Client: Which surface of the target does the binder cover?

Consultant: The target is a putative pyridoxamine 5'-phosphate oxidase domain-containing protein from Nocardia. The binder covers a patch of loops and short strand segments, with hydrophobic side chains, exposed backbone and several acidic residues. All structures and binding effects discussed here are computed predictions rather than measurements.

Client: Here is the target sequence: MSLPRTTSKSLSDSEIRQLAARIEAGQKPTVWFTAAAVGIEAGRSGKVVGMADPSEPDYLRVRPAGSTDTLAFSPSELTLASPHRRGRR

And here is the starting binder: SLPEERGRELQRRYGNVSKLYRVDIFFDKKERVYRVVLRSPGQAPLDFPFLISEFDYLLRFLEFLKGDHSLQEIRNMLKEFDREAAAQ

The best design so far serves as each mutant's parent. What does Q72F do? The binder's Q72, in helix 3, rests against target A72 and hydrogen-bonds to its backbone.

Consultant: The predicted effect is strongly negative. Phenylalanine finds no stable contact, and binder R75 loses its salt bridge to target D58. The ring cannot replace the hydrogen bond, which probably helps seat the helix.

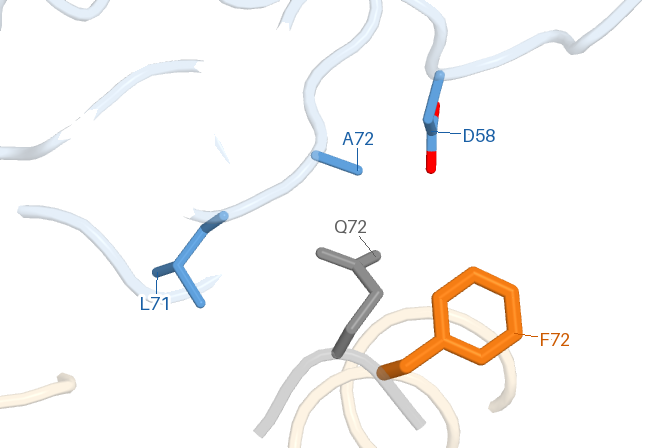
Q72F near target D58, L71 and A72, with the old side chain gray, the new one orange and target residues blue. Dashes in these pictures mark polar contacts in a single prediction; the description keeps to bonds found in a majority of the models.

Client: And R75K? This helix 3 arginine hydrogen-bonds to the backbone of target V38 and A72, forms salt bridges with D58 and E77, and lies against F73.

Consultant: It is predicted to diminish binding. Lysine keeps the links to A72, F73 and E77 and leans on V38, but loses the D58 bridge and V38 hydrogen bond. A single amine apparently cannot serve as many partners as arginine's broad guanidinium group.

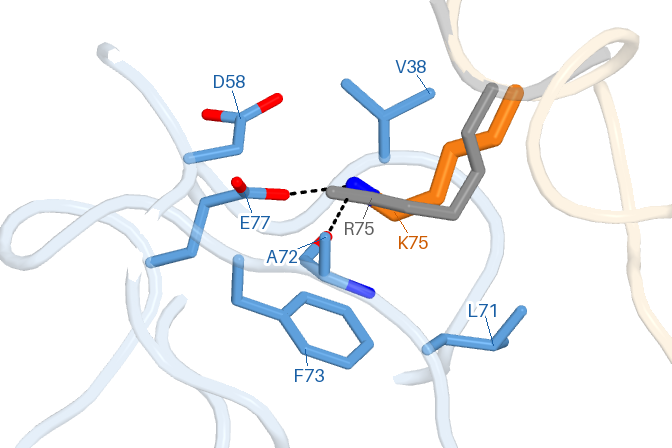
R75K with target V38, D58, A72, F73 and E77.

Client: What about Q43N+R75A? Besides that arginine, it changes the binder's loop residue Q43, which hydrogen-bonds to target S67, T68 and D69.

Consultant: The pair is predicted to be highly deleterious. Asparagine still bonds to D69, but alanine has no lasting target contact. Losing the arginine's network is the likelier cause, although this mutant cannot separate the two.

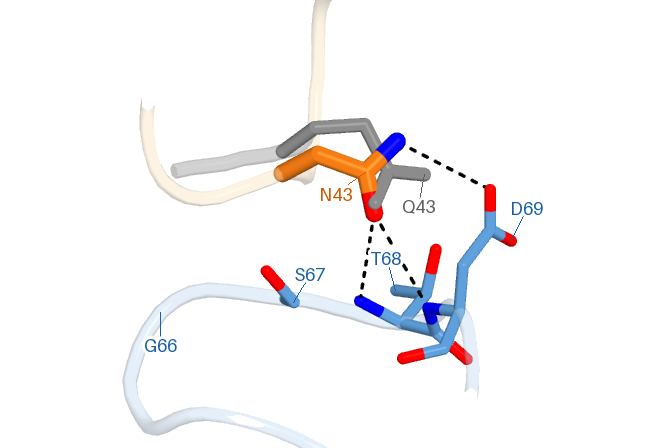
Q43N beside target S67, T68 and D69.

Client: How does F48E+R75Q fare? The binder's F48, on strand 3, sits against target V38 and G39, and R75 is the same well-connected arginine.

Consultant: Predicted binding falls sharply, and no reliable binding arrangement emerges. Plausibly, putting a charge against V38 and removing the positive partner of D58 and E77 both hurt.

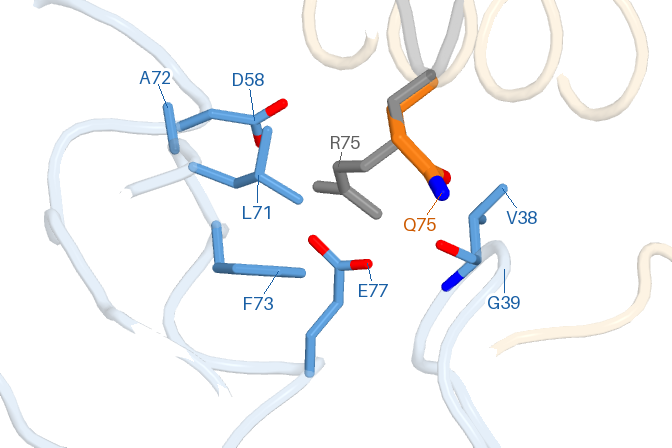
R75Q, overlaid on the parent's pose, with target V38, D58, F73 and E77.

Client: What of L51G+D82E? Binder L51 is in a loop with no persistent target contact, and D82, in helix 3, only grazes target V38.

Consultant: The predicted effect is positive, so this mutant becomes the parent. G51 stays clear of the target and E82 still just brushes V38. Elsewhere, target S67 trades its hydrogen bond with binder Q43 for one with the backbone of binder A44. These contacts do not explain the gain or show which substitution matters.

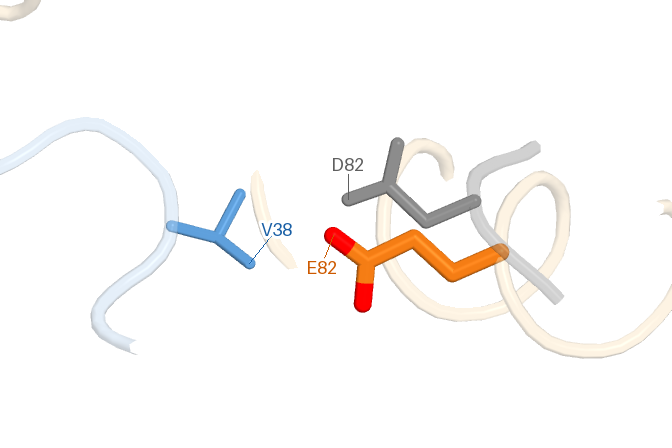
D82E near target V38.

Client: Next is L46V. This strand 3 leucine lies against target G39 and I40.

Consultant: It is predicted to diminish binding greatly. Valine hardly reaches G39 and loses I40. The binder shifts, giving up the backbone pairing of its G42 with target T68 and the side-chain bond from its Q43 to target D69. Leucine's reach seems to hold the neighboring loop in position.

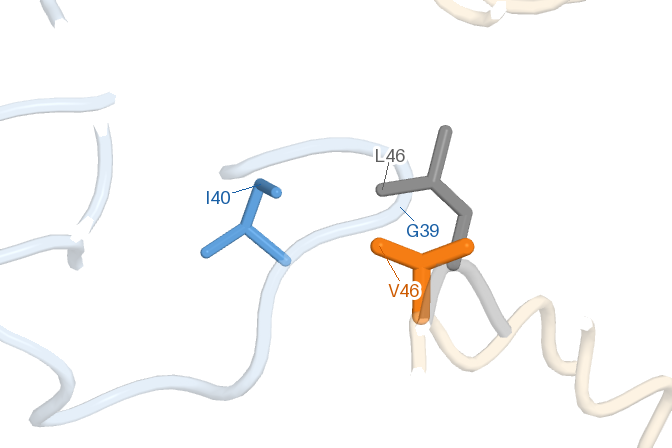
L46V facing target G39 and I40.

Client: And Q43H+Q72M? In the parent, Q43 hydrogen-bonds to target T68 and D69, while Q72 touches target L71 and bonds to the A72 backbone.

Consultant: This is predicted to be strongly deleterious. Histidine keeps a bond to D69 but not T68, and methionine makes no consistent contact. As with Q72F, the bridge from binder R75 to target D58 disappears, suggesting that the polar tip at 72 supports it. Histidine may share the blame.

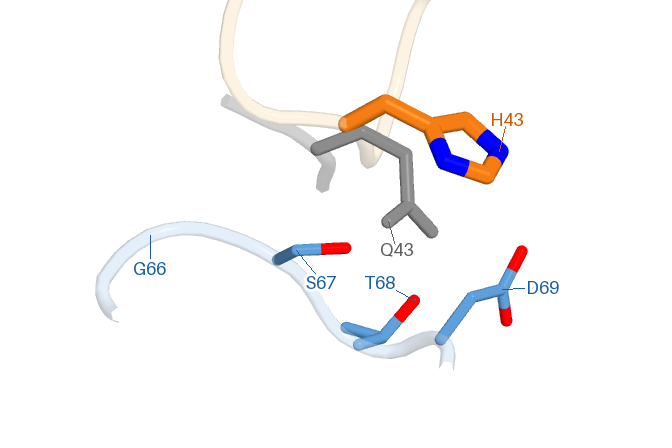
Q43H beside target S67, T68 and D69.

Client: What happens with L78M? The binder's L78, in helix 3, rests on target V38.

Consultant: It is predicted to boost binding, and it joins L51G+D82E in the parent. Methionine also rests on V38, while binder L46 loses touch with target G39. The flexible, unbranched chain may fit the valine better, though no new partner accounts for the gain.

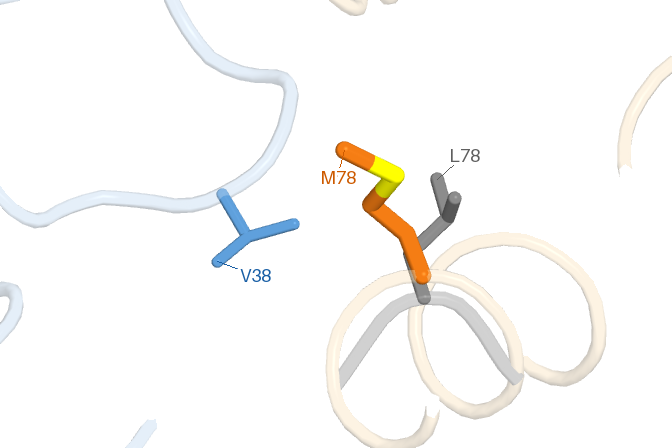
L78M against target V38.

Client: How about R75Y+N76G? Binder R75 bridges target D58 and E77, and its neighbor N76 only skims D58.

Consultant: The effect on predicted binding is large and negative. Tyrosine lies against target V38, L71 and F73 and bonds to the V38 backbone, but forms no salt bridges. Glycine has no stable contact, and binder Q72 loses its bond to target A72. Packing seems a poor substitute for charge, and glycine may also loosen the helix.

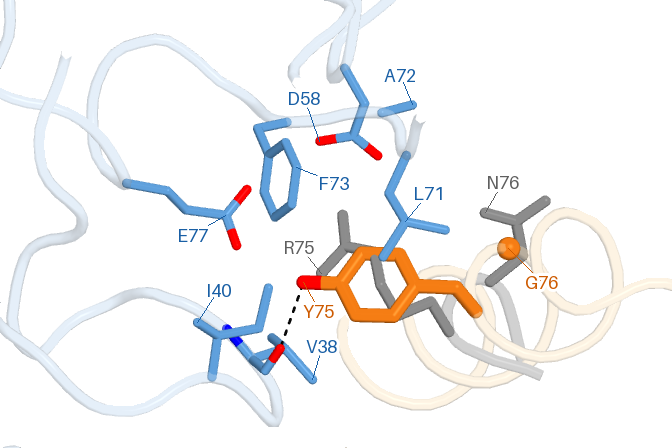
R75Y+N76G with target V38, D58, L71, F73 and E77.

Client: What does K79Y do? This helix 3 lysine lies along target V38 and D58 and forms salt bridges with D58 and E77.

Consultant: It is predicted to be very deleterious. Tyrosine touches V38 and hydrogen-bonds to E77, but D58 loses its bridges to both this position and binder R75. The acidic pair appears to need a positive charge here too.

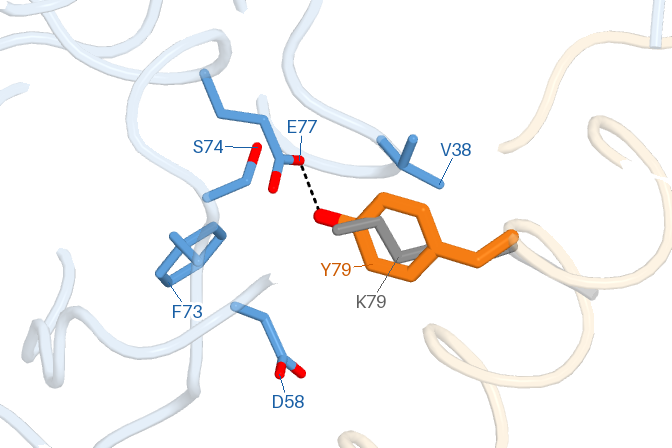
K79Y with target V38, D58 and E77.

Client: And A44R+L46A? The binder's loop residue A44 touches target R44 and makes backbone hydrogen bonds with G66 and S67. Binder L46 sits on target I40.

Consultant: Together they are predicted to diminish binding. The new arginine forms a salt bridge with target E41, but lies near the like charge of target R44 and loses those backbone bonds. A46 scarcely meets G39, and binder G42 comes away from target T68. Repulsion and lost packing could each contribute.

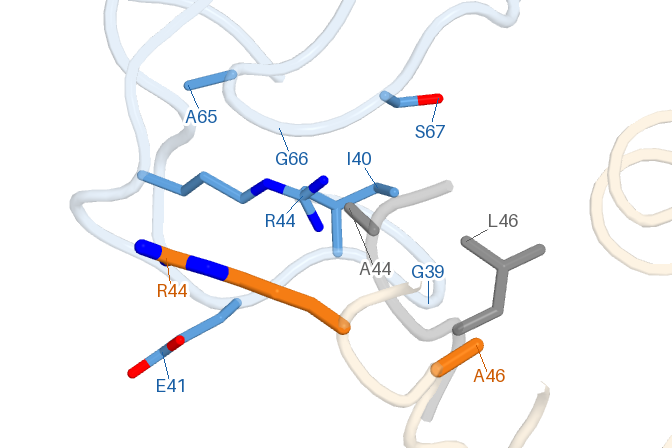
A44R+L46A with target G39, I40, E41, R44, G66 and S67.

Client: What about E82L? The parent's E82 makes only glancing contact with target V38.

Consultant: It is predicted to be neutral, so E82 stays. Leucine does settle against V38, but extra packing at this edge apparently adds little.

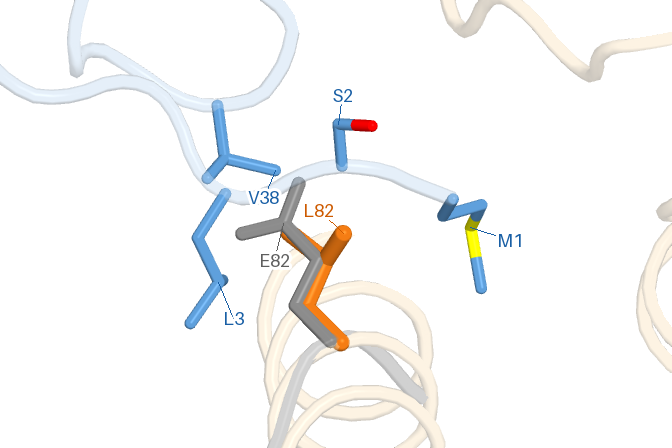
E82L with target V38 and the N-terminal M1, S2 and L3.

Client: And D47M? Binder D47, on strand 3, pairs backbone to backbone with target G39.

Consultant: Predicted binding is essentially unchanged, and the parent stands. Methionine keeps the same hydrogen bond, which does not involve the side chain.

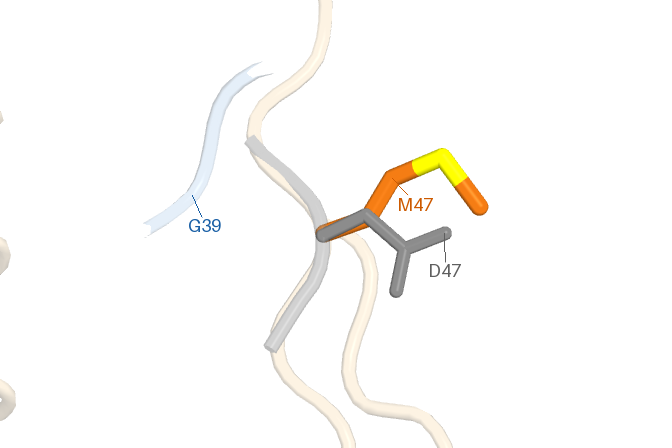
D47M beside target G39.

Client: What of D47V+H69Y? D47 has that backbone bond, and the binder's loop residue H69 has no regular contact with the target.

Consultant: The predicted effect is negligible, and neither substitution is kept. Valine preserves the bond, tyrosine stays off the target, and binder L46 regains target G39 without evident benefit.

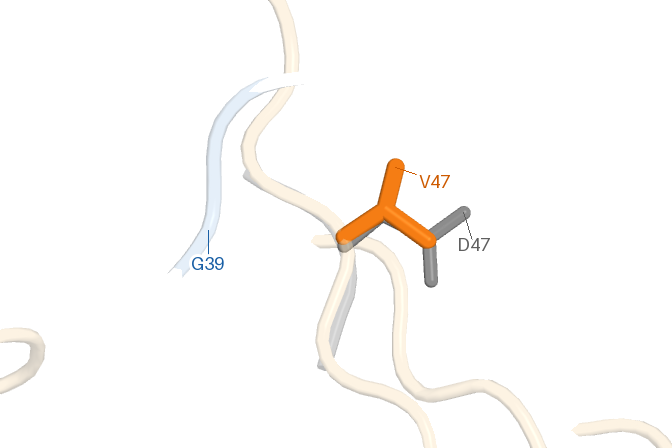
D47V beside target G39.

Client: How does D47I compare, at the same position opposite target G39?

Consultant: It too is predicted to be neutral and is not carried forward. The backbone pairing persists, and binder Q43 adds a bond to the backbone of target D69. Position 47 seems to contribute mainly through its main chain.

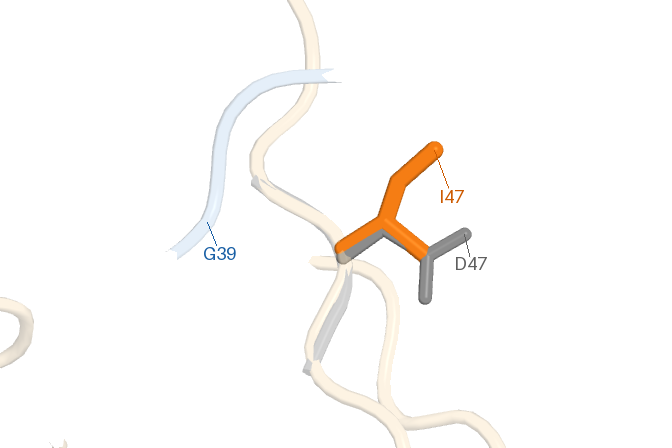
D47I beside target G39.

Client: And F48L+K79L? Binder F48 covers target V38 and G39, while K79 touches V38 and bridges D58 and E77.

Consultant: They are predicted to diminish binding severely, leaving no dependable model of the complex. Judging from K79Y, losing the charge could be enough, so the cost of the smaller side chain at 48 remains uncertain.

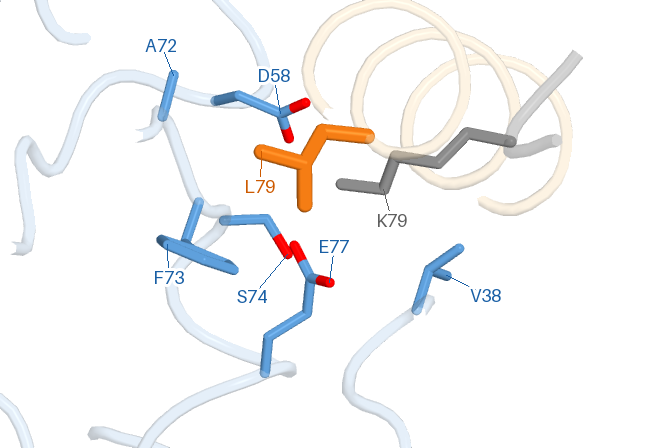
K79L, overlaid on the parent's pose, with target V38, D58 and E77.

Client: What does Q43R+A44V give? Binder Q43 hydrogen-bonds to target T68 and D69, and A44 touches target R44 and bonds to G66 and S67.

Consultant: The pair is predicted to be neutral, leaving the parent in place. Arginine forms a salt bridge with D69, and valine nestles against target I40, R44, P64 and S67. The bonds from these positions to T68 and G66 are lost, so gains and losses may cancel.

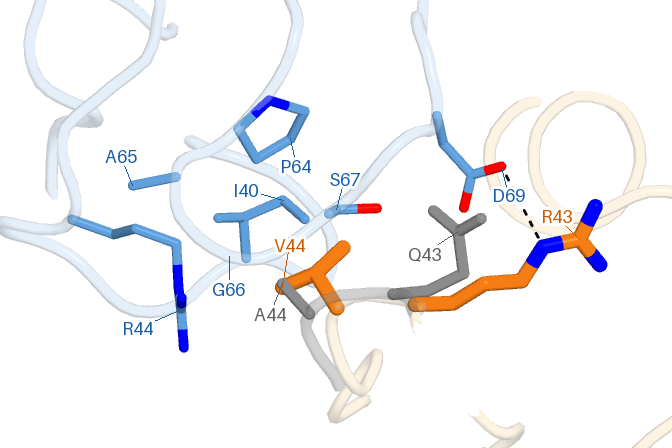
Q43R+A44V with target I40, R44, P64, G66, S67 and D69.

Client: What about P45E+Q72E? The binder's loop residue P45 lightly touches target G39, I40 and R44, and Q72 contacts target L71 and bonds to the A72 backbone.

Consultant: The predicted effect is strongly negative. E45 remains peripheral and E72 keeps the A72 bond, but binder A44 loses target R44 and G66. Removing proline may relax the loop, or added negative charge may suit this acidic site poorly. The A72 bond alone does not secure a good prediction.

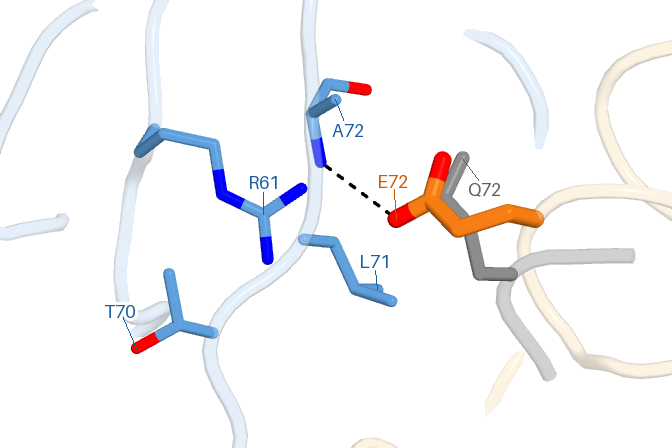
Q72E near target T70, L71 and A72.

Client: And Q43E+L46I? Binder Q43 bonds to target T68 and D69, and L46 rests on I40.

Consultant: This mutant is predicted to be deleterious. Glutamate bonds to S67 and T68 but sits near the like charge of D69. Isoleucine touches G39 instead of I40, and binder G42 loses target T68, as with the other replacements of L46. Either substitution could be responsible.

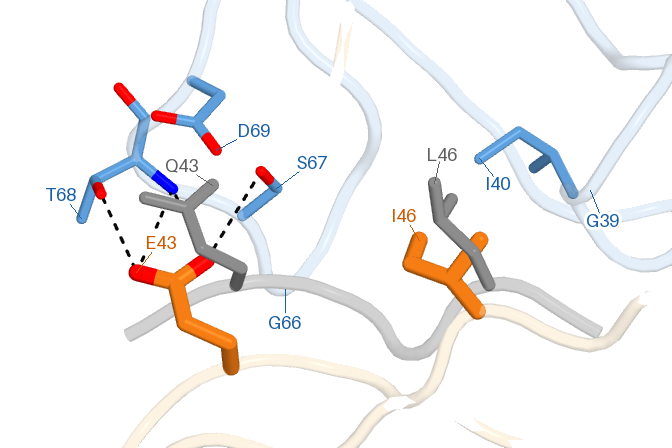
Q43E+L46I with target G39, I40, S67, T68 and D69.

Client: Which design comes out best overall?

Consultant: The one carrying L51G+L78M+D82E, which is predicted to bind far better than the start and has a confidently modelled interface. Its sequence is: SLPEERGRELQRRYGNVSKLYRVDIFFDKKERVYRVVLRSPGQAPLDFPFGISEFDYLLRFLEFLKGDHSLQEIRNMMKEFEREAAAQ

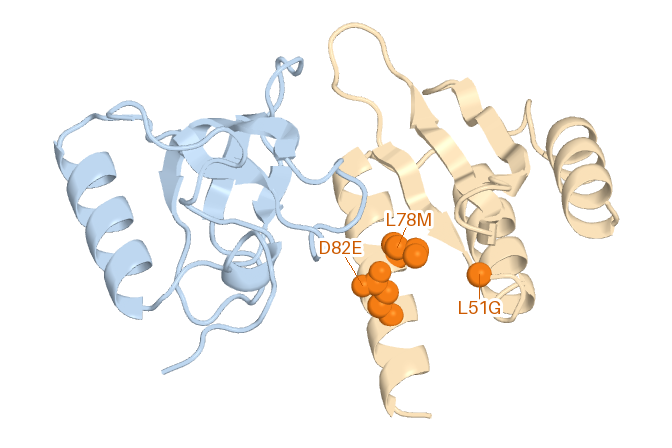
The final complex, with the target pale blue, the binder pale orange and side chains that differ from the start as orange spheres.

Client: So what does this target want from a binder?

Consultant: The predictions favor positive charge facing target D58 and E77, with arginine at binder position 75 and lysine at 79, and glutamine at 72 bonding to the target's A72 backbone. They favor hydrophobic cover for target V38, G39 and I40: leucine at binder 46, methionine at 78 and probably phenylalanine at 48, which is never changed alone. The binder's 42–44 loop should keep its hydrogen bonds to the target's 66–69 loop, while binder 47 supplies a backbone bond and tolerates varied side chains. Position 82 accepts glutamate or leucine.

They disfavor uncharged residues at binder 75 or 79, hydrophobic ones at 72, and shorter or beta-branched ones at 46. Less certainly, since the evidence comes from paired substitutions, they disfavor like charges beside target R44 or D69.